An antibody Fv against a bacterial glutaredoxin-like protein

The surface this antibody covered was made mostly of loops, bordered by short stretches of helix and strand. It belonged to a bacterial glutaredoxin-like protein, and it mixed charged and polar side chains with an accessible tryptophan, nonpolar residues and exposed backbone.

The target sequence was: MKPIALFTLPNCKWCKEVIFYLKSKNLKYNLIDLSKNKQALIDCQKHCSGAPVLLIGNKWICGFDKNKINKELGIK

The starting Fv was: VH: EVKLLESGGGLVQPGGSLKLSCAASGFPIRNDEFNWVRQAPGKGLEWIGEIGYDGISLNYTPSLKDKFIISRDNAKNTLYLQMIKVRSEDTALYYCVREDEYDPSDLSWGQGTLVTVSA VL: QAVVTQESALTTSPGETVTLTCRSSTGASAEESFVNWVQEKPDHLFTGLIGGTNFRAPGVPARFSGSLIGDKAALTITGAQTEDEAIYFCALELLLGTVFGGGTKLTVL

Predicted complex (target, then binder):
């Protein structure tokens, strides 16, 4: 299973939806709160405009893009 | 039957202060997140900022962050917008906007309260 | 900082399909879950239509749909009704805050 990093903001509703989705699939992930990690925020801004941001293996995924998430995780 | 009622608007002189309220009814606010948005006369919408359910997770439009203070009182089921040293460009209708805990596409808007800044 | 661009005005007729677009200078309008659509009717009556780019809010008619088309977000009204005459704003939820587009005045004749 590829490693999953999930980058969130405290007031991010779609971040909650991604968390629910990952938990519903029994997937483990590392949660990074962008409000408490300035370097992570800078890094995320290089790849995505908003939260949630996922890094699955070495692939950056912007937003709750279920199709891209499923593709990188082999979920069909 | 979610209702949001903004109040506290009115006429204020430049340099003055004003505290707006948004009273929520039909639901407890303790798990919801809220935004303040304004619309100047004849203009589009401008996001002012947001407050998380914890009352501490605050975010503001960068150019506005020293002009406003957002707060909440869950016991009174009310959101607040403190306006600091108002200017004529702050004349607008001010709205509070609720983001539902369970459905992020379900946004509730109040009817707005008018702030008029006049010398 | 992101600049969000919408058509200033569009005209359609009852029964027609019309598409409103929303483009950010940073490309955020092409990203999933960041785009919201809001309808303004007289007298400053705001109703959320679409959240997360393509999720209809409860009670919103099925003729409203959200999508991504190239580098733009789109609001499509399939079979426009006269009551759809309104101003439509897109809003992008970015890492540093929310940015509204200028709004599109839709006329239904």
């Amino acid at each position: 299973m590829k490693p999953i990093a999930l980058f969130t903001l405290p007031n991010c509703k779609w971040c909650k939806e991604v968390i629910f989705y990952l938990k519903s699939k029994n997937l483990k992930y590392n949660l990074i709160d962008l409000s408490k990690n300035k370097q992570a925020l800078i890094d995320c801004q290089k790849h995505c405009s908003g939260a949630p941001v996922l890094l699955i293996g070495n692939k950056w995924i912007c937003g709750f893009d279920k199709n891209k998430i499923n593709k990188e995780l082999g979920i069909k | 039957e979610v209702k949001l009622l903004e109040s506290g608007g009115g006429l204020v002189q430049p340099g003055g202060s004003l505290k707006l309220s948004c009273a929520a009814s039909g639901f407890p606010i303790r798990n919801d997140e809220f935004n303040w948005v304004r619309q100047a006369p004849g203009k589009g919408l401008e996001w002012i900022g947001e407050i998380g359910y914890d009352g501490i997770s605050l975010n503001y439009t960068p150019s506005l962050k020293d002009k406003f203070i957002i707060s909440r009182d869950n016991a009174k089921n009310t959101l607040y917008l403190q306006m600091i040293k108002v200017r004529s460009e702050d004349t607008a209708l001010y709205y509070c906007v609720r983001e539902d805990e369970y459905d992020p596409s379900d946004l509730s808007w109040g009817q707005g309260t008018l702030v008029t800044v006049s010398a | 900082q992101a600049v969000v661009t919408q058509e200033s005005a569009l005209t359609t007729s009852p029964g027609e399909t019309v598409t409103l677009t929303c483009r950010s200078s940073t490309g955020a309008s092409a990203e999933e879950s960041f785009v919201n659509w809001v309808q303004e009717k007289p007298d400053h009556l705001f109703t959320g239509l679409i959240g997360g780019t393509n999720f209809r809010a409860p009670g919103v008619p099925a003729r409203f749909s959200g999508s991504l088309i190239g580098d733009k977000a789109a609001l499509t009204i399939t079979g426009a009704q006269t009551e759809d005459e309104a101003i439509y704003f897109c809003a992008l939820e970015l890492l540093l805050g929310t940015v509204f587009g200028g709004g599109t005045k839709l006329t239904v004749l």

We will mark binder residues HC for the heavy chain and LC for the light chain, and any residue without a prefix belongs to the target. Numbering runs sequentially along each chain and follows no antibody scheme. The structures and binding outcomes were all predictions, with no laboratory measurement behind them.

At the start, the heavy chain lay over the stretch from N11 to E17, where HC E33 formed a salt bridge with K16. The light chain met W14, the loop from S49 to A51 and the segment from C62 to D65, and it reached the helix carrying L41 and Q45. Each mutant was built on the running best and compared with it.

1. The first mutant combined HC Y102A, LC G51S and LC L95Q, and its predicted binding was weaker. HC Y102 had only grazed E17, as LC G51 had W14. LC L95, in CDR-L3, had nestled among L41, C44, Q45 and the S49 to A51 loop, sharing a backbone hydrogen bond with S49. The mutant could not be placed reliably on the target. A polar amide may have suited that partly nonpolar site poorly, but no single substitution could be blamed. The starting design remained the running best.

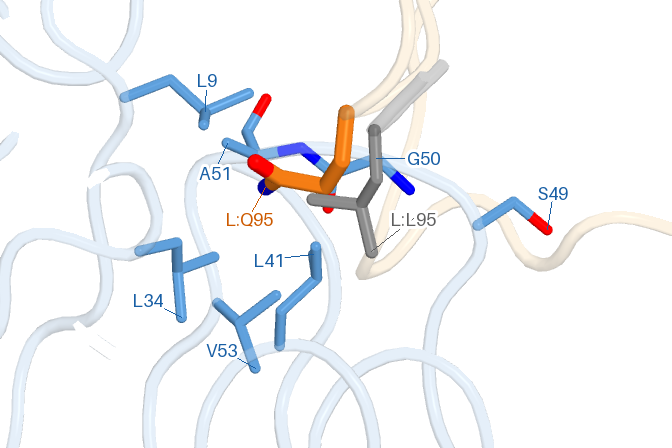
LC L95Q is overlaid on the earlier pose near L9, L34, L41 and the S49 to A51 loop, with the old side chain gray, the new one orange and target residues blue. In every panel, a dashed line is a polar contact in that particular model; the description keeps to bonds found in a majority of the models.

2. HC S57N, LC G51L and LC G52V together were predicted to be severely damaging, and they were dropped. HC S57, in CDR-H2, had made a backbone hydrogen bond to N11, while both light-chain glycines had brushed W14. No dependable pose emerged. Glycine fits tight spaces and backbone shapes that leucine and valine cannot, so crowding near W14 was one possible cause.

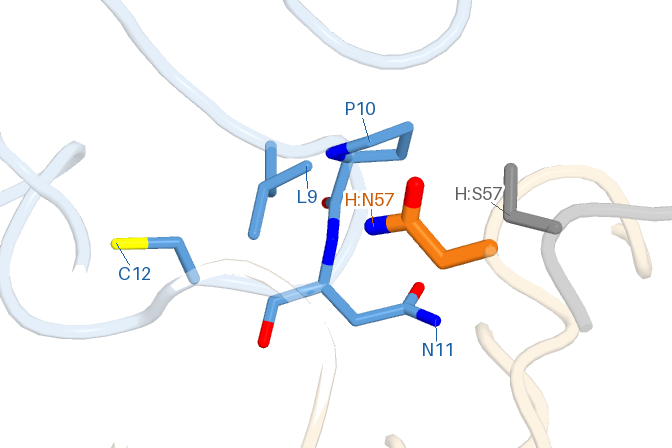
HC S57N is overlaid on the earlier pose beside L9, P10, N11 and C12.

3. LC E32S, alone in CDR-L1, was expected to reduce affinity and was not kept. The glutamate had rested against D65, putting negative charges side by side, so a neutral serine might have looked like a relief. Yet the mutant had no well-defined position on the target. Lost packing may have mattered, but the contacts did not really explain the result.

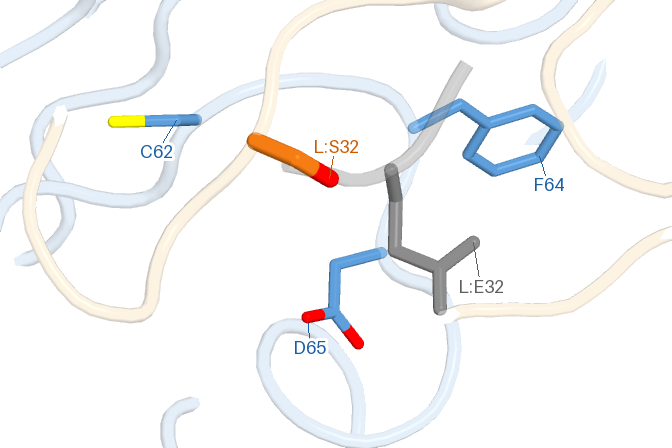
LC E32S is shown on the earlier pose with C62, F64 and D65.

4. With LC E31D, LC G52W and LC F55Y, the Fv was far less likely to bind, by the model. LC E31 had hydrogen-bonded to the backbone of S49 and touched C62. LC F55 had leaned on W14, which LC G52 had only skimmed. A shorter acid might have fallen short of S49, and a tryptophan might have crowded W14, but without a trustworthy pose these were inferences. The running best was unchanged.

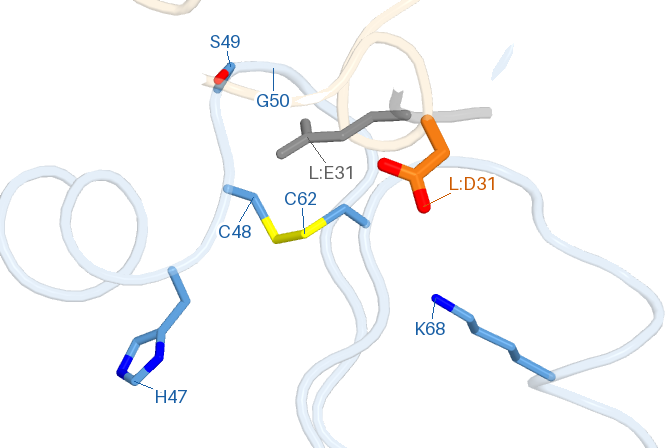
LC E31D is overlaid on the earlier pose near H47 to G50, C62 and K68.

5. HC P104W, LC G51Y and LC F55M were predicted to weaken binding greatly, and none was retained. HC P104, in CDR-H3, had fitted against K13, W14 and E17, with LC F55 and, more faintly, LC G51 also meeting W14. The mutant's placement was uncertain. Adding large rings while removing a rigid proline and an existing aromatic contact plausibly spoiled the fit around W14.

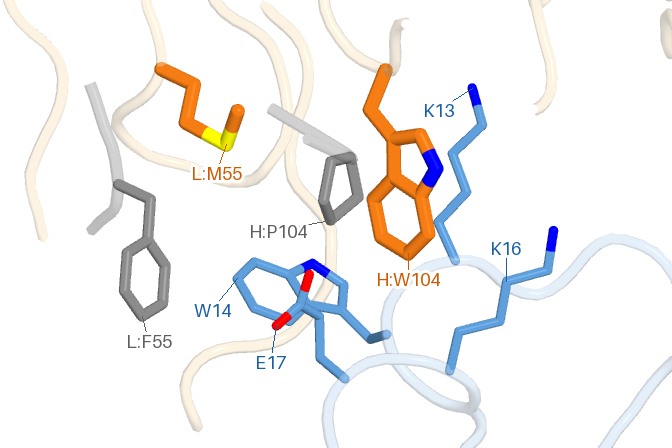
HC P104W and LC F55M are shown with K13, W14, K16 and E17.

6. For LC L94F, a single substitution in CDR-L3, predicted binding was much weaker. The leucine had lain against S49, and the phenylalanine mutant yielded no reliable complex. The ring may have been hard to accommodate among the neighbors it had in this design. The leucine stayed.

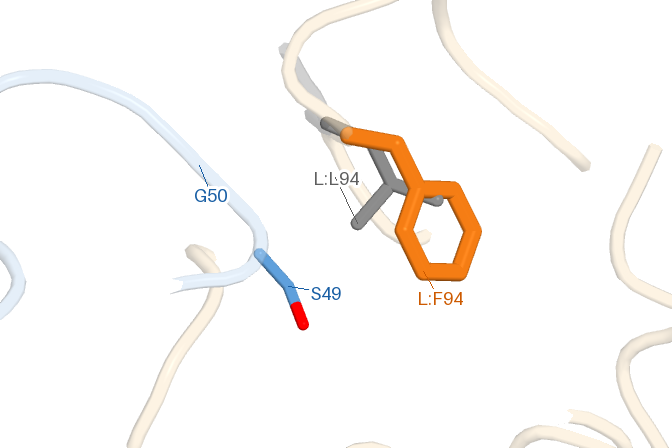
LC L94F is shown beside S49 and G50.

7. LC A30T, in CDR-L1, was predicted to be strongly damaging and was set aside. The alanine had made no lasting contact with the target, and the mutant could not be positioned with confidence, so contacts offered no explanation. A branched threonine might have disturbed the loop that presented LC E31 to LC F34.

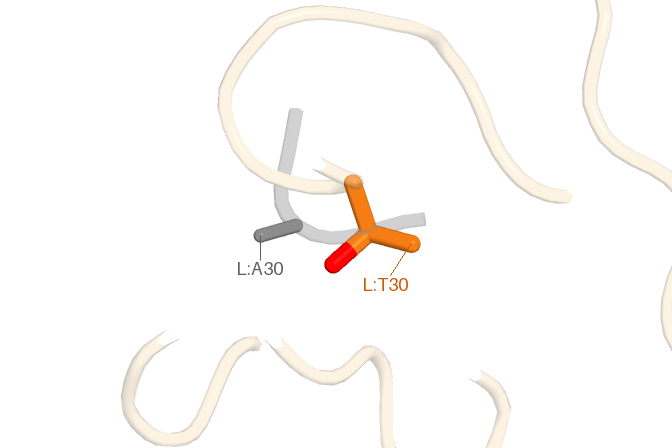
LC A30T is shown with no target residue near enough to draw.

8. HC E33L, in CDR-H1, was expected to enhance affinity. The glutamate had touched N11 and paired with K16. Leucine kept the N11 contact and gave up the salt bridge, but HC E101 now paired with K16, and HC E50 gained a hydrogen bond to N11. Removing one acid from an acid-rich binding surface may have let the others settle onto their partners. This mutant became the running best.

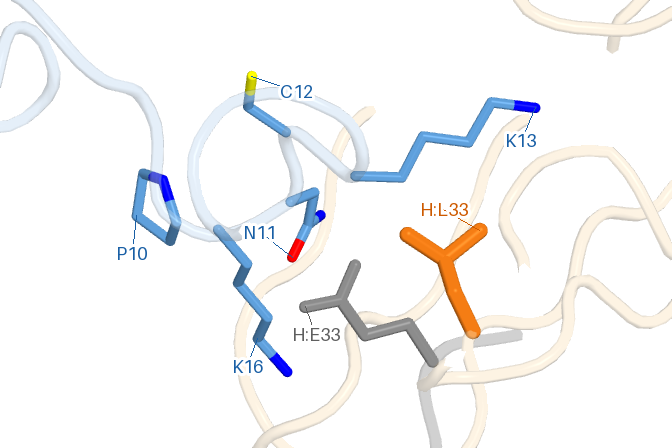
HC E33L is shown with P10, N11, C12, K13 and K16.

9. HC E50H, in CDR-H2, left the Fv much less likely to bind, by the model. The glutamate had been lying against N11 and hydrogen-bonding to it, and no convincing pose was found with histidine. An imidazole ring probably could not reproduce the geometry or charge of the carboxylate facing that amide. HC E50 was retained.

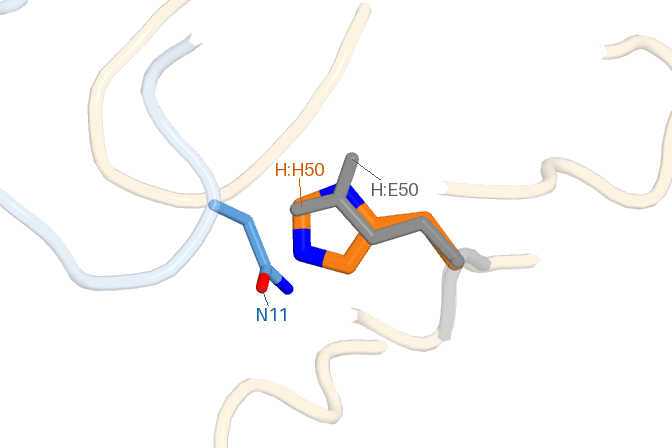
HC E50H is overlaid on the earlier pose next to N11.

10. LC G52E, in CDR-L2, was predicted to weaken binding sharply and was discarded. The glycine had made only glancing contact with W14, and the mutant had no settled binding position. Valine and tryptophan had appeared here in unsuccessful combinations, but glutamate was tested alone. All three results fitted the inference that this position had little room for a side chain.

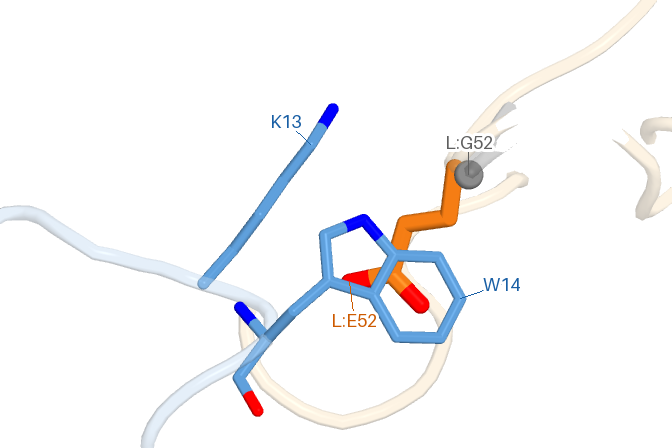
LC G52E is shown on the earlier pose with K13 and W14.

11. The charge reversal LC E31R gave weaker predicted binding. The glutamate had hydrogen-bonded to both the backbone and side chain of S49 and rested on C62, whereas arginine reached to the backbone of H47. New contacts appeared elsewhere with K13, W14 and C48, but LC E32 left D65, and LC S33 lost both W14 and its hydrogen bond to the F64 backbone. The glutamate seemed to help seat CDR-L1 as a whole, and it stayed.

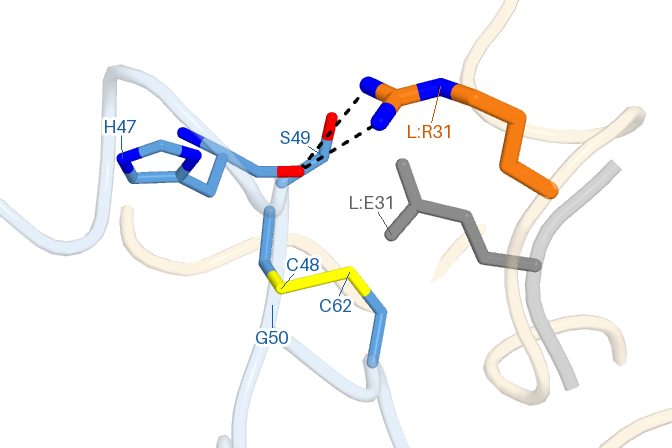
LC E31R is shown with H47, C48, S49, G50 and C62.

12. LC L95F was predicted to strengthen binding. Phenylalanine preserved the leucine's contacts, including the backbone hydrogen bond with S49, and extended them to L9, L34, C48 and V53. The larger ring appeared to fill a hydrophobic pocket that leucine had only partly occupied, a reading also consistent with the poorer showing of the glutamine-containing first mutant. LC L95F joined HC E33L in the running best.

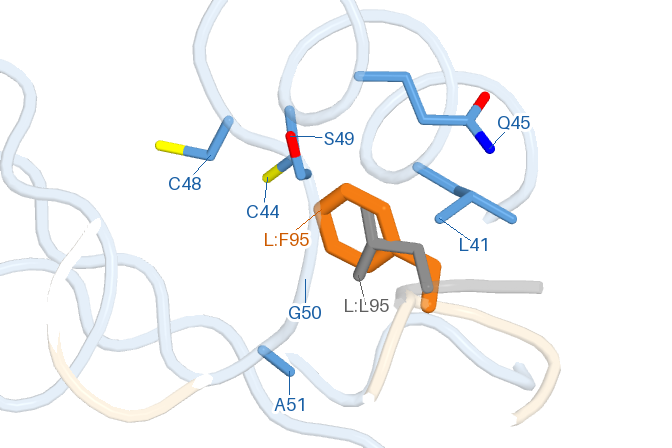
LC L95F is shown among L41, C44, Q45 and the C48 to A51 loop.

13. HC S105A, in CDR-H3, was predicted to be tolerated, with binding about unchanged. Serine and alanine each just brushed W14, which suggested that the hydroxyl contributed little. The running best kept its serine.

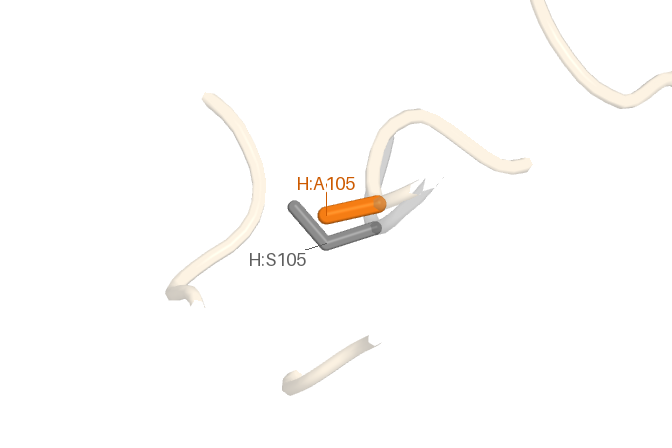
HC S105A is shown without target residues, none being close enough to draw.

14. With HC S105G, predicted binding was essentially the same. The faint W14 contact disappeared, and HC D100 and HC D103 gained backbone hydrogen bonds to K13. Meanwhile K13 lost its contact with HC Y53 and its salt bridge with HC E99, and HC S57 parted from P10. Gains and losses may have cancelled, and the substitution was not carried forward.

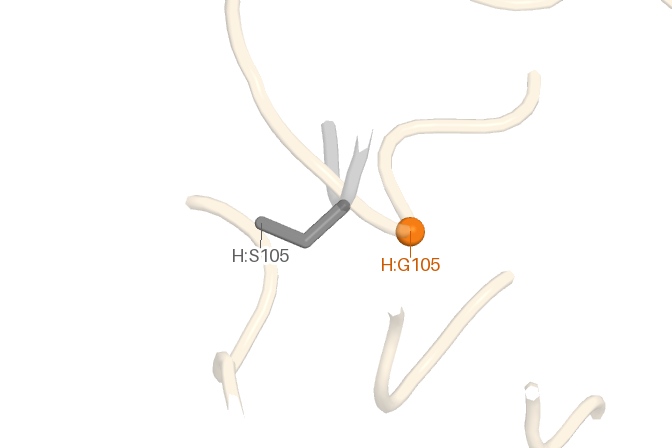
HC S105G is shown with no target residue in drawing range.

15. LC F34G, LC F55R and LC L94F together were predicted to be advantageous, and they entered the running best. LC G34 gave up the old ring's contacts with S49 to A51 and G63. LC R55 still lay against W14 and added a salt bridge to E17, while LC F94 pressed on S49, which leucine had by then only grazed. LC E31 gained packing against S49 and a hydrogen bond to the G50 backbone, although LC E32 came near the like charge of D65 and HC S57 lost P10. Since LC L94F alone had been predicted to be very damaging, removing LC F34 may have made room for it. The background had also changed, however, and no one substitution could take the credit.

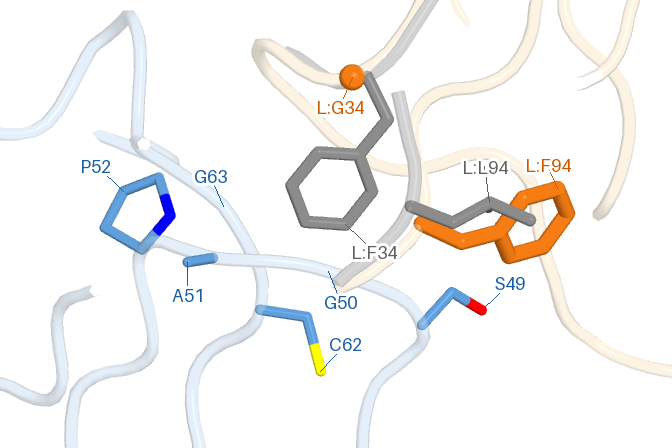
LC F34G and LC L94F are shown with S49 to P52, C62 and G63.

The overall best design carried HC E33L, LC F34G, LC F55R, LC L94F and LC L95F. Its predicted binding was far stronger than that of the start, and its interface was modelled with confidence.

Its sequence was: VH: EVKLLESGGGLVQPGGSLKLSCAASGFPIRNDLFNWVRQAPGKGLEWIGEIGYDGISLNYTPSLKDKFIISRDNAKNTLYLQMIKVRSEDTALYYCVREDEYDPSDLSWGQGTLVTVSA VL: QAVVTQESALTTSPGETVTLTCRSSTGASAEESGVNWVQEKPDHLFTGLIGGTNRRAPGVPARFSGSLIGDKAALTITGAQTEDEAIYFCALEFFLGTVFGGGTKLTVL

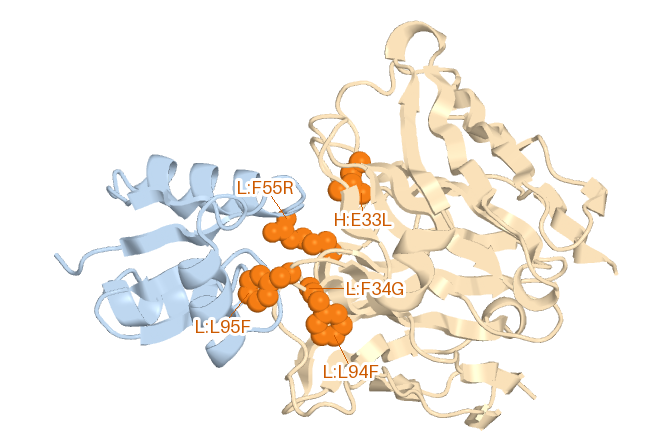
The whole final complex is shown with the target pale blue, the binder pale orange and the side chains that differ from the start as orange spheres.

What, then, did this target want from a binder? The predictions favored an aromatic ring at LC 95, filling the pocket lined by L9, L34, L41 and V53, and a glutamate at LC 31 to hydrogen-bond to the S49 loop. Around N11 they favored leucine at HC 33 and glutamate at HC 50, with HC E99 and LC E93 pairing with K13 and HC E101 with K16. Arginine at LC 55, spanning W14 and E17, was favored as part of a set with glycine at LC 34 and phenylalanine at LC 94. HC 105 accepted each small residue tried.

The predictions argued against replacing LC G52, LC A30 or LC E32 with the residues tried, against arginine at LC 31 or histidine at HC 50, and against enlarging LC 94 on its own. Less certainly, since the evidence came only from combinations, they favored keeping LC G51 and HC P104, and so avoiding extra bulk at those positions beside W14.